A glycine, with no side chain to shield its backbone, lies in a strand of the target, a PRC-barrel domain-containing protein from Euryarchaeota. The nanobody variants compared here are modelled against the surface around it. All structures and binding effects are computed predictions, and none has been measured.

Target sequence: MTRVFARSLSRKKVMSNDGKVIGTLKNLRVDFDSGQVVEMLVHPDASFDTSNYDMEDDKILKVSFEAVKDIKDYIVVDRYLARK

Starting nanobody: EVQLVESGGGLVQPGGSLRLSCAASGFDFDDYNMYWVRQAPGKGLEWVATIIAGLDFTYYVDSVKGRFTISRDNAKKSLYLQMNSLRAEDTAVYYCARGGIGTGFKSLEELLSYYRGQGTLVTVSS

Numbering is sequential along each chain, not by an antibody scheme, and residues belong to the binder unless marked as the target's. At the start, Thr50 and Tyr59 hydrogen-bond to the backbone of that glycine, target Gly35, while framework Trp47 rests against it. Each mutant is built on, and compared with, the best design so far, called the parent.

Summary for Thr50Gln + Phe105Tyr: a large predicted setback. In the parent, CDR2 Thr50 bonds to target Gly35, and CDR3 Phe105 lies against target Ser34 and Gln36. Glutamine may be too long to replace threonine, but the mutant cannot be placed reliably, so its contacts are unknown.

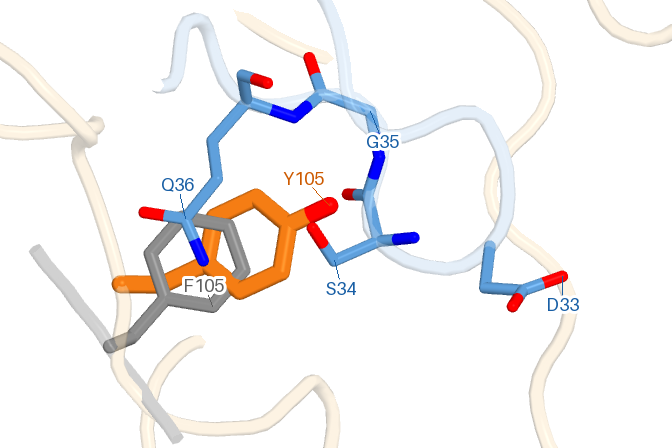
Phe105Tyr overlaid on the parent's pose, with the old side chain gray, the new one orange, and target Asp33 to Gln36 blue. In every panel, a dashed line is a polar contact in that particular model; some don't hold up in repeat predictions, and the text doesn't count them.

The Tyr35Leu + Ile52Trp mutant is judged worse than the parent in predicted binding. CDR1 Leu35 meets target Gly35, and CDR2 Trp52 extends beyond target Val37 to target Leu28, Phe65 and Ile71. Tyr59 loses target Val37 and Leu55 loses target Ile71, suggesting that the indole displaces its neighbors.

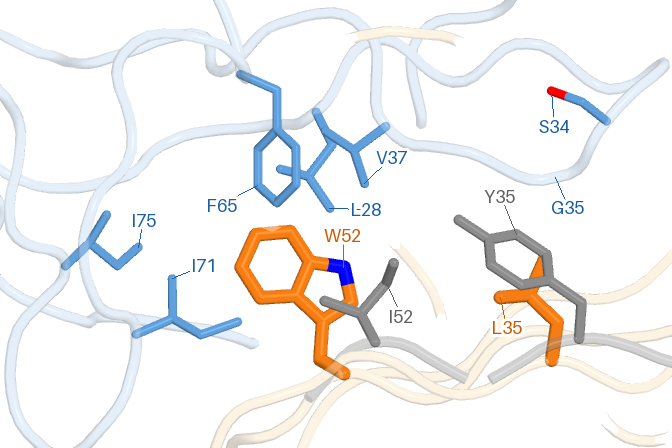
Tyr35Leu + Ile52Trp with target Leu28, Gly35, Val37, Phe65 and Ile71.

Swapping in Gly104Ile + Phe105Tyr is expected to give a stronger binder, and this becomes the parent. Where CDR3 glycine only grazes the surface, isoleucine reaches target Val38, Phe65 and Glu66. Tyr105 keeps the backbone hydrogen bond to target Gln36. Added nonpolar burial is a plausible reason, though neither substitution is tested alone.

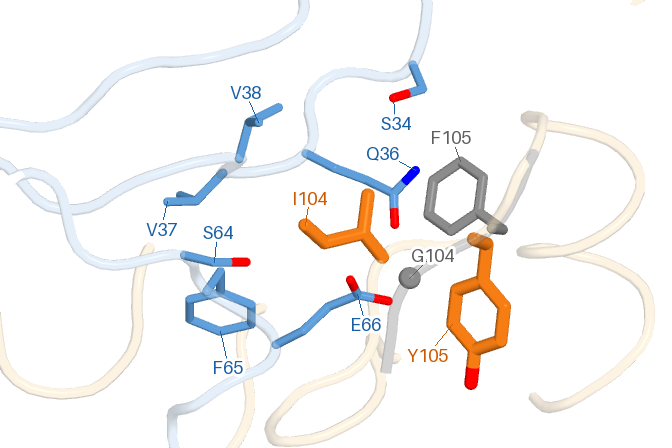
Gly104Ile + Phe105Tyr with target Gln36, Val38, Phe65 and Glu66.

With Phe57Trp + Gly102Leu, predicted binding weakens sharply. CDR2 Trp57 keeps target Phe5 and Leu9 and adds target Arg7 and Leu28, while CDR3 Leu102 reaches target Lys69. Nearby, Gly54 loses its hydrogen bond to target Lys12 and Leu55 leaves target Leu25. These mixed changes do not explain so large a drop.

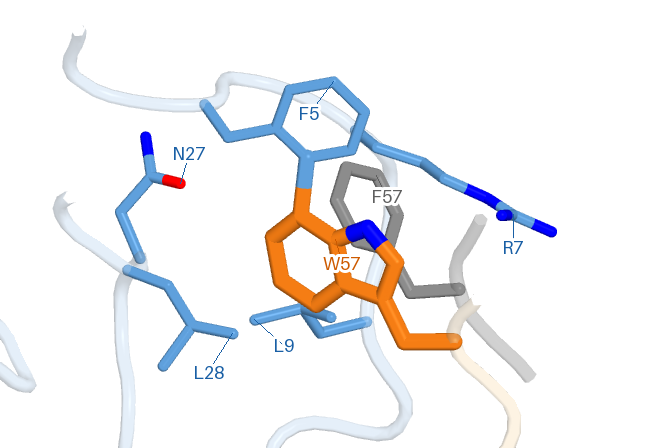
Phe57Trp with target Phe5, Arg7, Leu9 and Leu28.

Summary for Asp31Ser + Tyr105Pro: a computed setback. Serine gives up the CDR1 salt bridge to target Lys72. Proline still touches target Gln36 but loses the backbone hydrogen bond, as expected of a residue with no amide hydrogen. Either loss could account for the result.

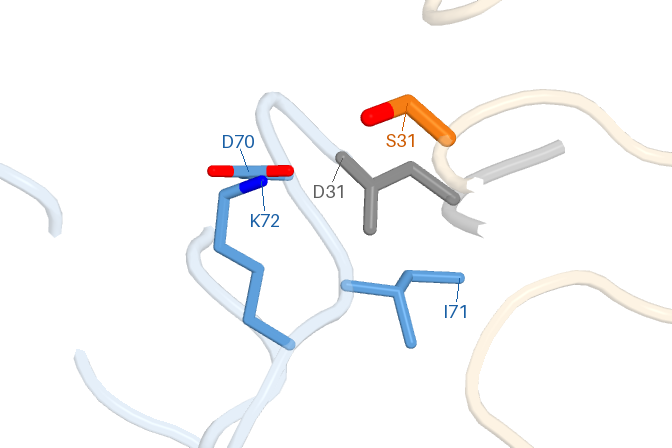
Asp31Ser with target Asp70, Ile71 and Lys72.

Against the parent, the Gly100Arg + Ile104Leu mutant is predicted to bind better, and both CDR3 substitutions carry forward. Arg100 makes no lasting target contact. Leu104 keeps target Glu66 and trades target Val38 and Phe65 for target Gln36. CDR2 may sit better as a result of the pair, since Leu55 regains target Ile71, Phe57 regains target Leu28, and Tyr59 bonds again to the backbone of target Val37.

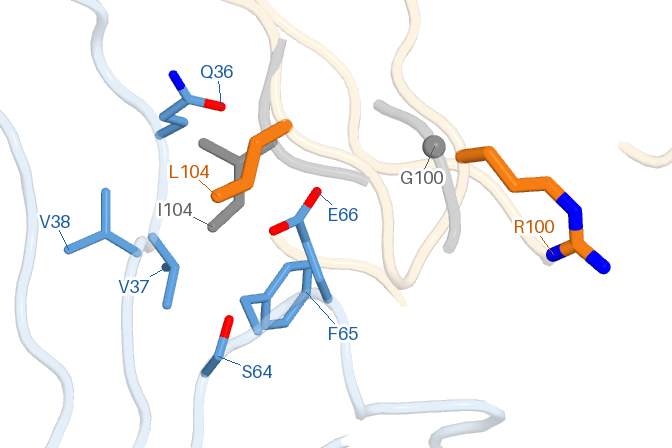
Gly100Arg + Ile104Leu with target Gln36, Val38, Phe65 and Glu66.

Swapping in Asn33Trp + Ala53Trp leaves a weaker predicted binder. Both original residues only brush the target. CDR1 Trp33 now lies against target Phe65 and Ile71, whereas CDR2 Trp53 finds no steady partner. Tyr59 loses its hold on target Val37, perhaps because the added bulk shifts the binder.

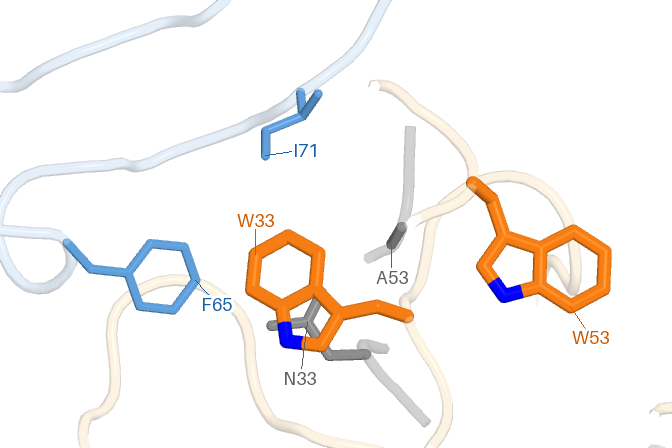
Asn33Trp + Ala53Trp with target Phe65 and Ile71.

With Thr50Met + Leu104Tyr, modelled binding falls steeply. Methionine has no hydroxyl to bond with target Gly35, and Tyr59 also loses its bonds to the backbone of target Gly35 and Val37. Tyr104 gains a hydrogen bond to the target's Asp31, apparently too little to offset the damage along the strand.

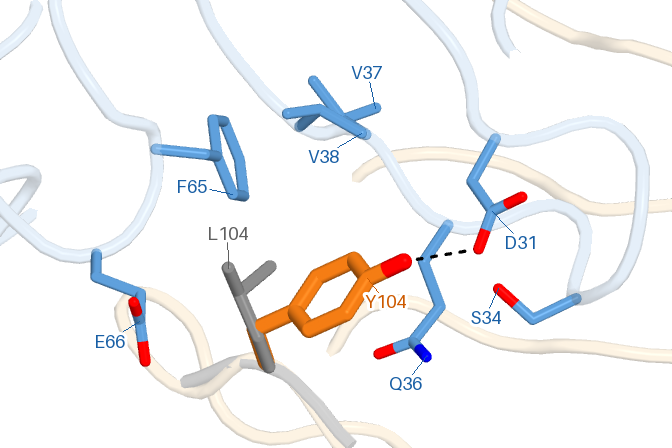
Leu104Tyr with target Asp31, Gln36 and Glu66.

Summary for Tyr59Trp + Gly102Arg: a predicted setback. Trp59 spreads onto target Phe5 and Gln36 and keeps the hydrogen bond to target Gly35, but not the one to target Val37. Arg102 settles against target Phe65 and Val68, while Ile101 leaves target Ile71. Wider coverage seems not to repay these losses.

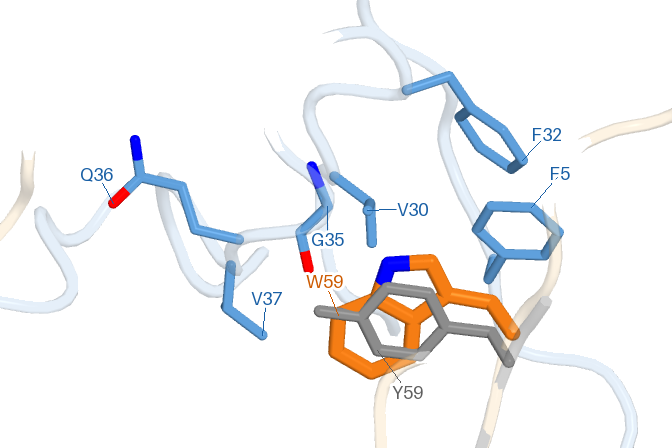
Tyr59Trp with target Phe5, Val30, Phe32, Gly35 and Val37.

The Leu55Lys + Leu104Val mutant ranks below the parent in computed binding. Lysine abandons the hydrophobic patch of target Leu25, Leu28 and Ile71, retaining only target Lys12, a like charge. Val104 adds target Val38 and Phe65, so position 55 is the likelier cause, although it is not isolated.

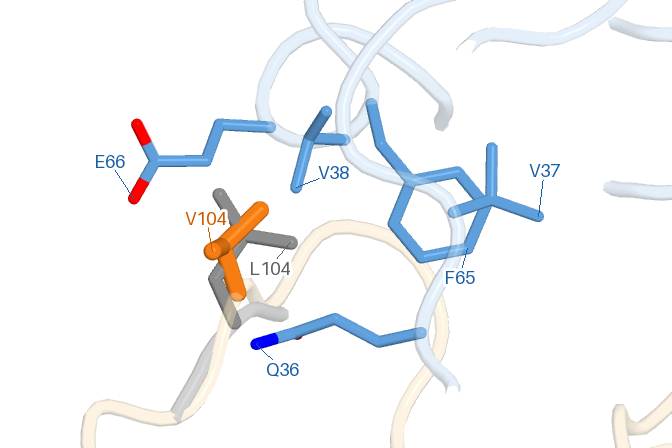
Leu104Val with target Gln36, Val38, Phe65 and Glu66.

Swapping in Asp31Glu + Ile52Leu is expected to weaken the binder. Glu31 keeps the salt bridge to target Lys72 and stays near the like charge of target Asp70, and Leu52 still meets target Val37. The contacts do not explain the decline.

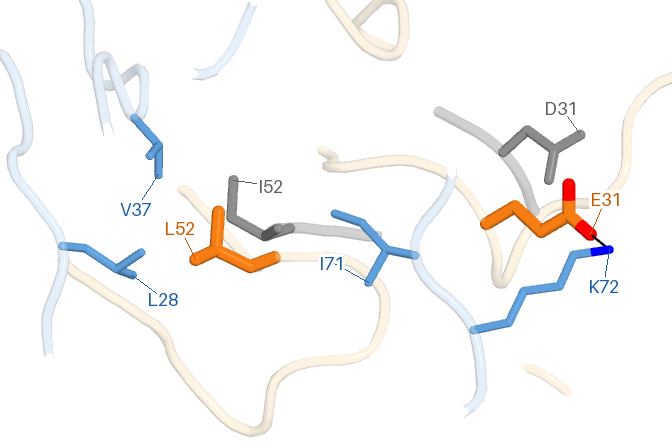
Asp31Glu + Ile52Leu with target Leu28, Val37, Ile71 and Lys72.

With Gly102Asn + Tyr105Trp, predicted binding weakens. Trp105 retains the backbone bond to target Gln36 but loses tyrosine's hydrogen bond to target Ser34. Asn102 meets target Glu66, and Ile101 again leaves target Ile71, which suggests that a side chain at 102 can disturb the loop.

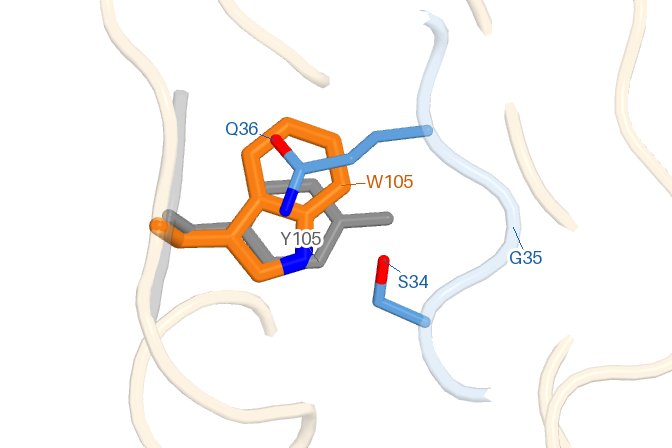
Tyr105Trp with target Ser34, Gly35 and Gln36.

Summary for Ile101Pro + Tyr105Pro: a large computed setback. Ile101 rests on target Val68 and Ile71, whereas proline only skims the former. Pro105 forfeits the hydrogen bonds to target Ser34 and Gln36. Two prolines may also restrict the shape of CDR3.

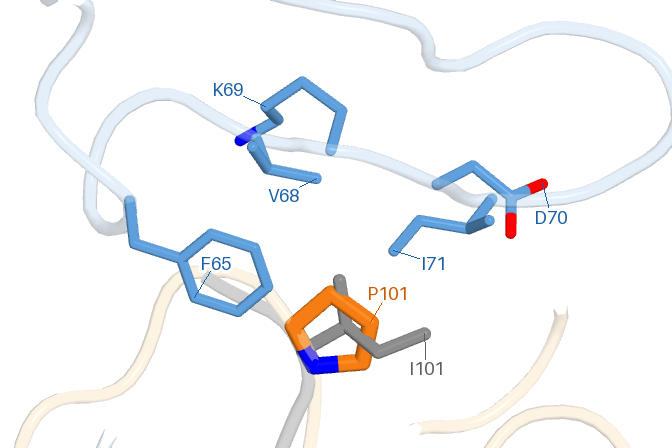
Ile101Pro with target Phe65, Val68 and Ile71.

The Gly102Phe + Leu104Tyr mutant is predicted to bind far worse than the parent. Phe102 covers target Phe65 and target Val68 through Ile71, and Tyr104 bonds to the target's Asp31. However, Ile101 loses target Ile71 and Tyr59 loses its bond to target Val37, so the new rings may crowd out existing contacts.

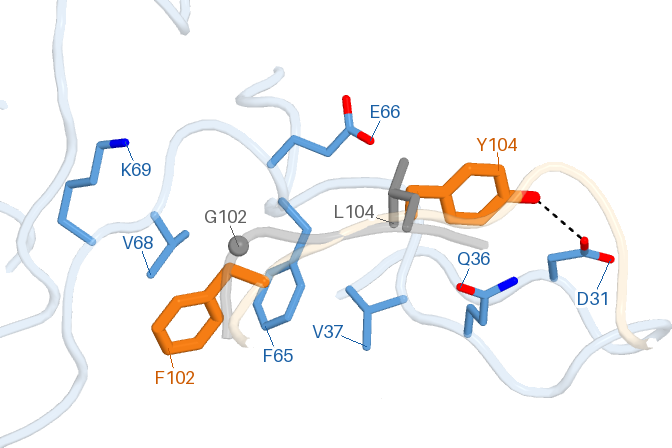
Gly102Phe + Leu104Tyr with target Asp31, Gln36, Phe65, Glu66 and Val68.

Swapping in Asn33Ser + Leu108Val leaves a predicted binder of about equal strength, and the parent stays. Ser33 loses a faint contact with target Phe65, and the shorter CDR3 Val108 draws back from target Ser34. Both contacts appear peripheral.

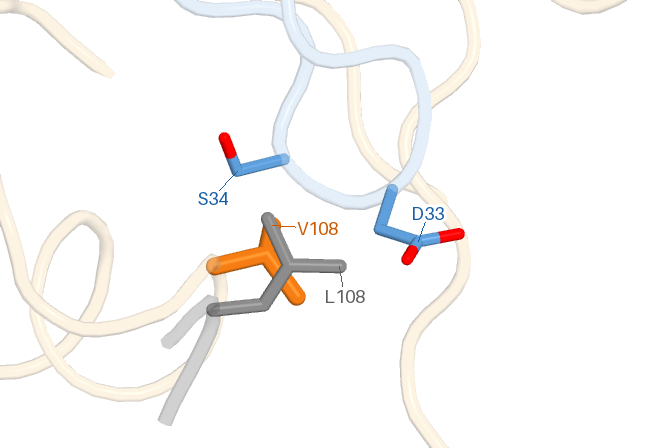
Leu108Val with target Asp33 and Ser34.

With Leu104Phe + Ser113Gly, modelled binding holds roughly steady, and neither substitution is kept. Phe104 adds target Val38 and Phe65 to leucine's contacts, while CDR3 position 113 has no steady contact before or after. A nonpolar ring thus seems tolerated at 104.

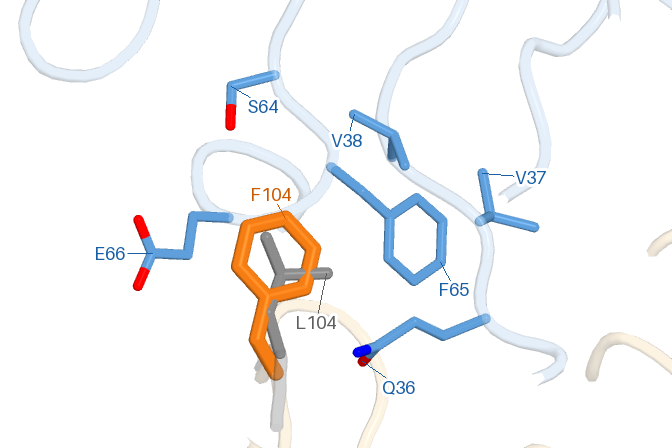
Leu104Phe with target Gln36, Val38, Phe65 and Glu66.

Summary for Thr103Ser + Tyr105Arg: a predicted improvement, and the new parent. CDR3 Ser103, like threonine, only grazes target Gln36 and Phe65. Arg105 keeps just the backbone bond to target Gln36. Tyr35 closes onto target Gly35 and Gln36, while Tyr59 gains target Phe5 but loses target Phe32 and Val37. These exchanges offer no clear reason for the gain.

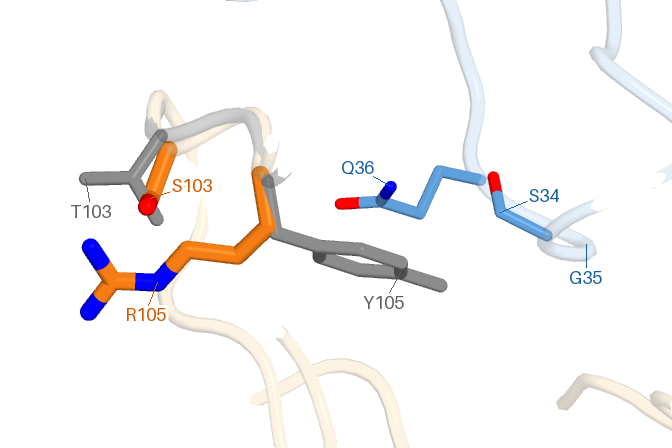
Thr103Ser + Tyr105Arg with target Ser34, Gly35 and Gln36.

The best design overall is the start with Gly100Arg + Thr103Ser + Gly104Leu + Phe105Arg. Its predicted binding is far better than the start's, and its interface is modelled with confidence.

Final nanobody: EVQLVESGGGLVQPGGSLRLSCAASGFDFDDYNMYWVRQAPGKGLEWVATIIAGLDFTYYVDSVKGRFTISRDNAKKSLYLQMNSLRAEDTAVYYCARGRIGSLRKSLEELLSYYRGQGTLVTVSS

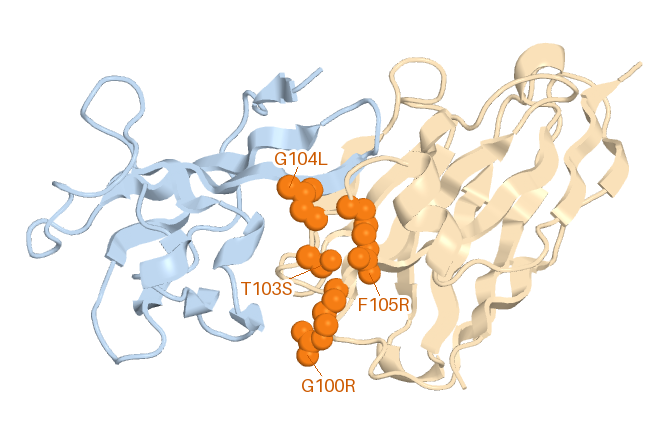
The final complex, with the target pale blue, the binder pale orange, and side chains that differ from the start as orange spheres.

The predictions favor a binder that hydrogen-bonds to the strand at target Gly35 and Gln36, using a small hydroxyl at Thr50, a tyrosine at 59 and the backbone of 105, where no aromatic ring is needed. Around these they favor hydrophobic side chains: Trp47 on target Phe32, Ile52 on target Val37, Leu55 and Ile101 around target Ile71, and Phe57 on target Phe5, Leu9 and Leu28. Position 104 suits leucine and appears to accept isoleucine or phenylalanine. Acidic Asp31 and framework Asp62 pair with target Lys72 and Arg3, respectively.

The predictions disfavor longer residues at 50, proline at 101 or 105, lysine at 55, tyrosine at 104, added tryptophans in the loops, and every tested replacement of Gly102. Because all substitutions come in pairs, these preferences are inferences, firmest where the outcome recurs with different partners.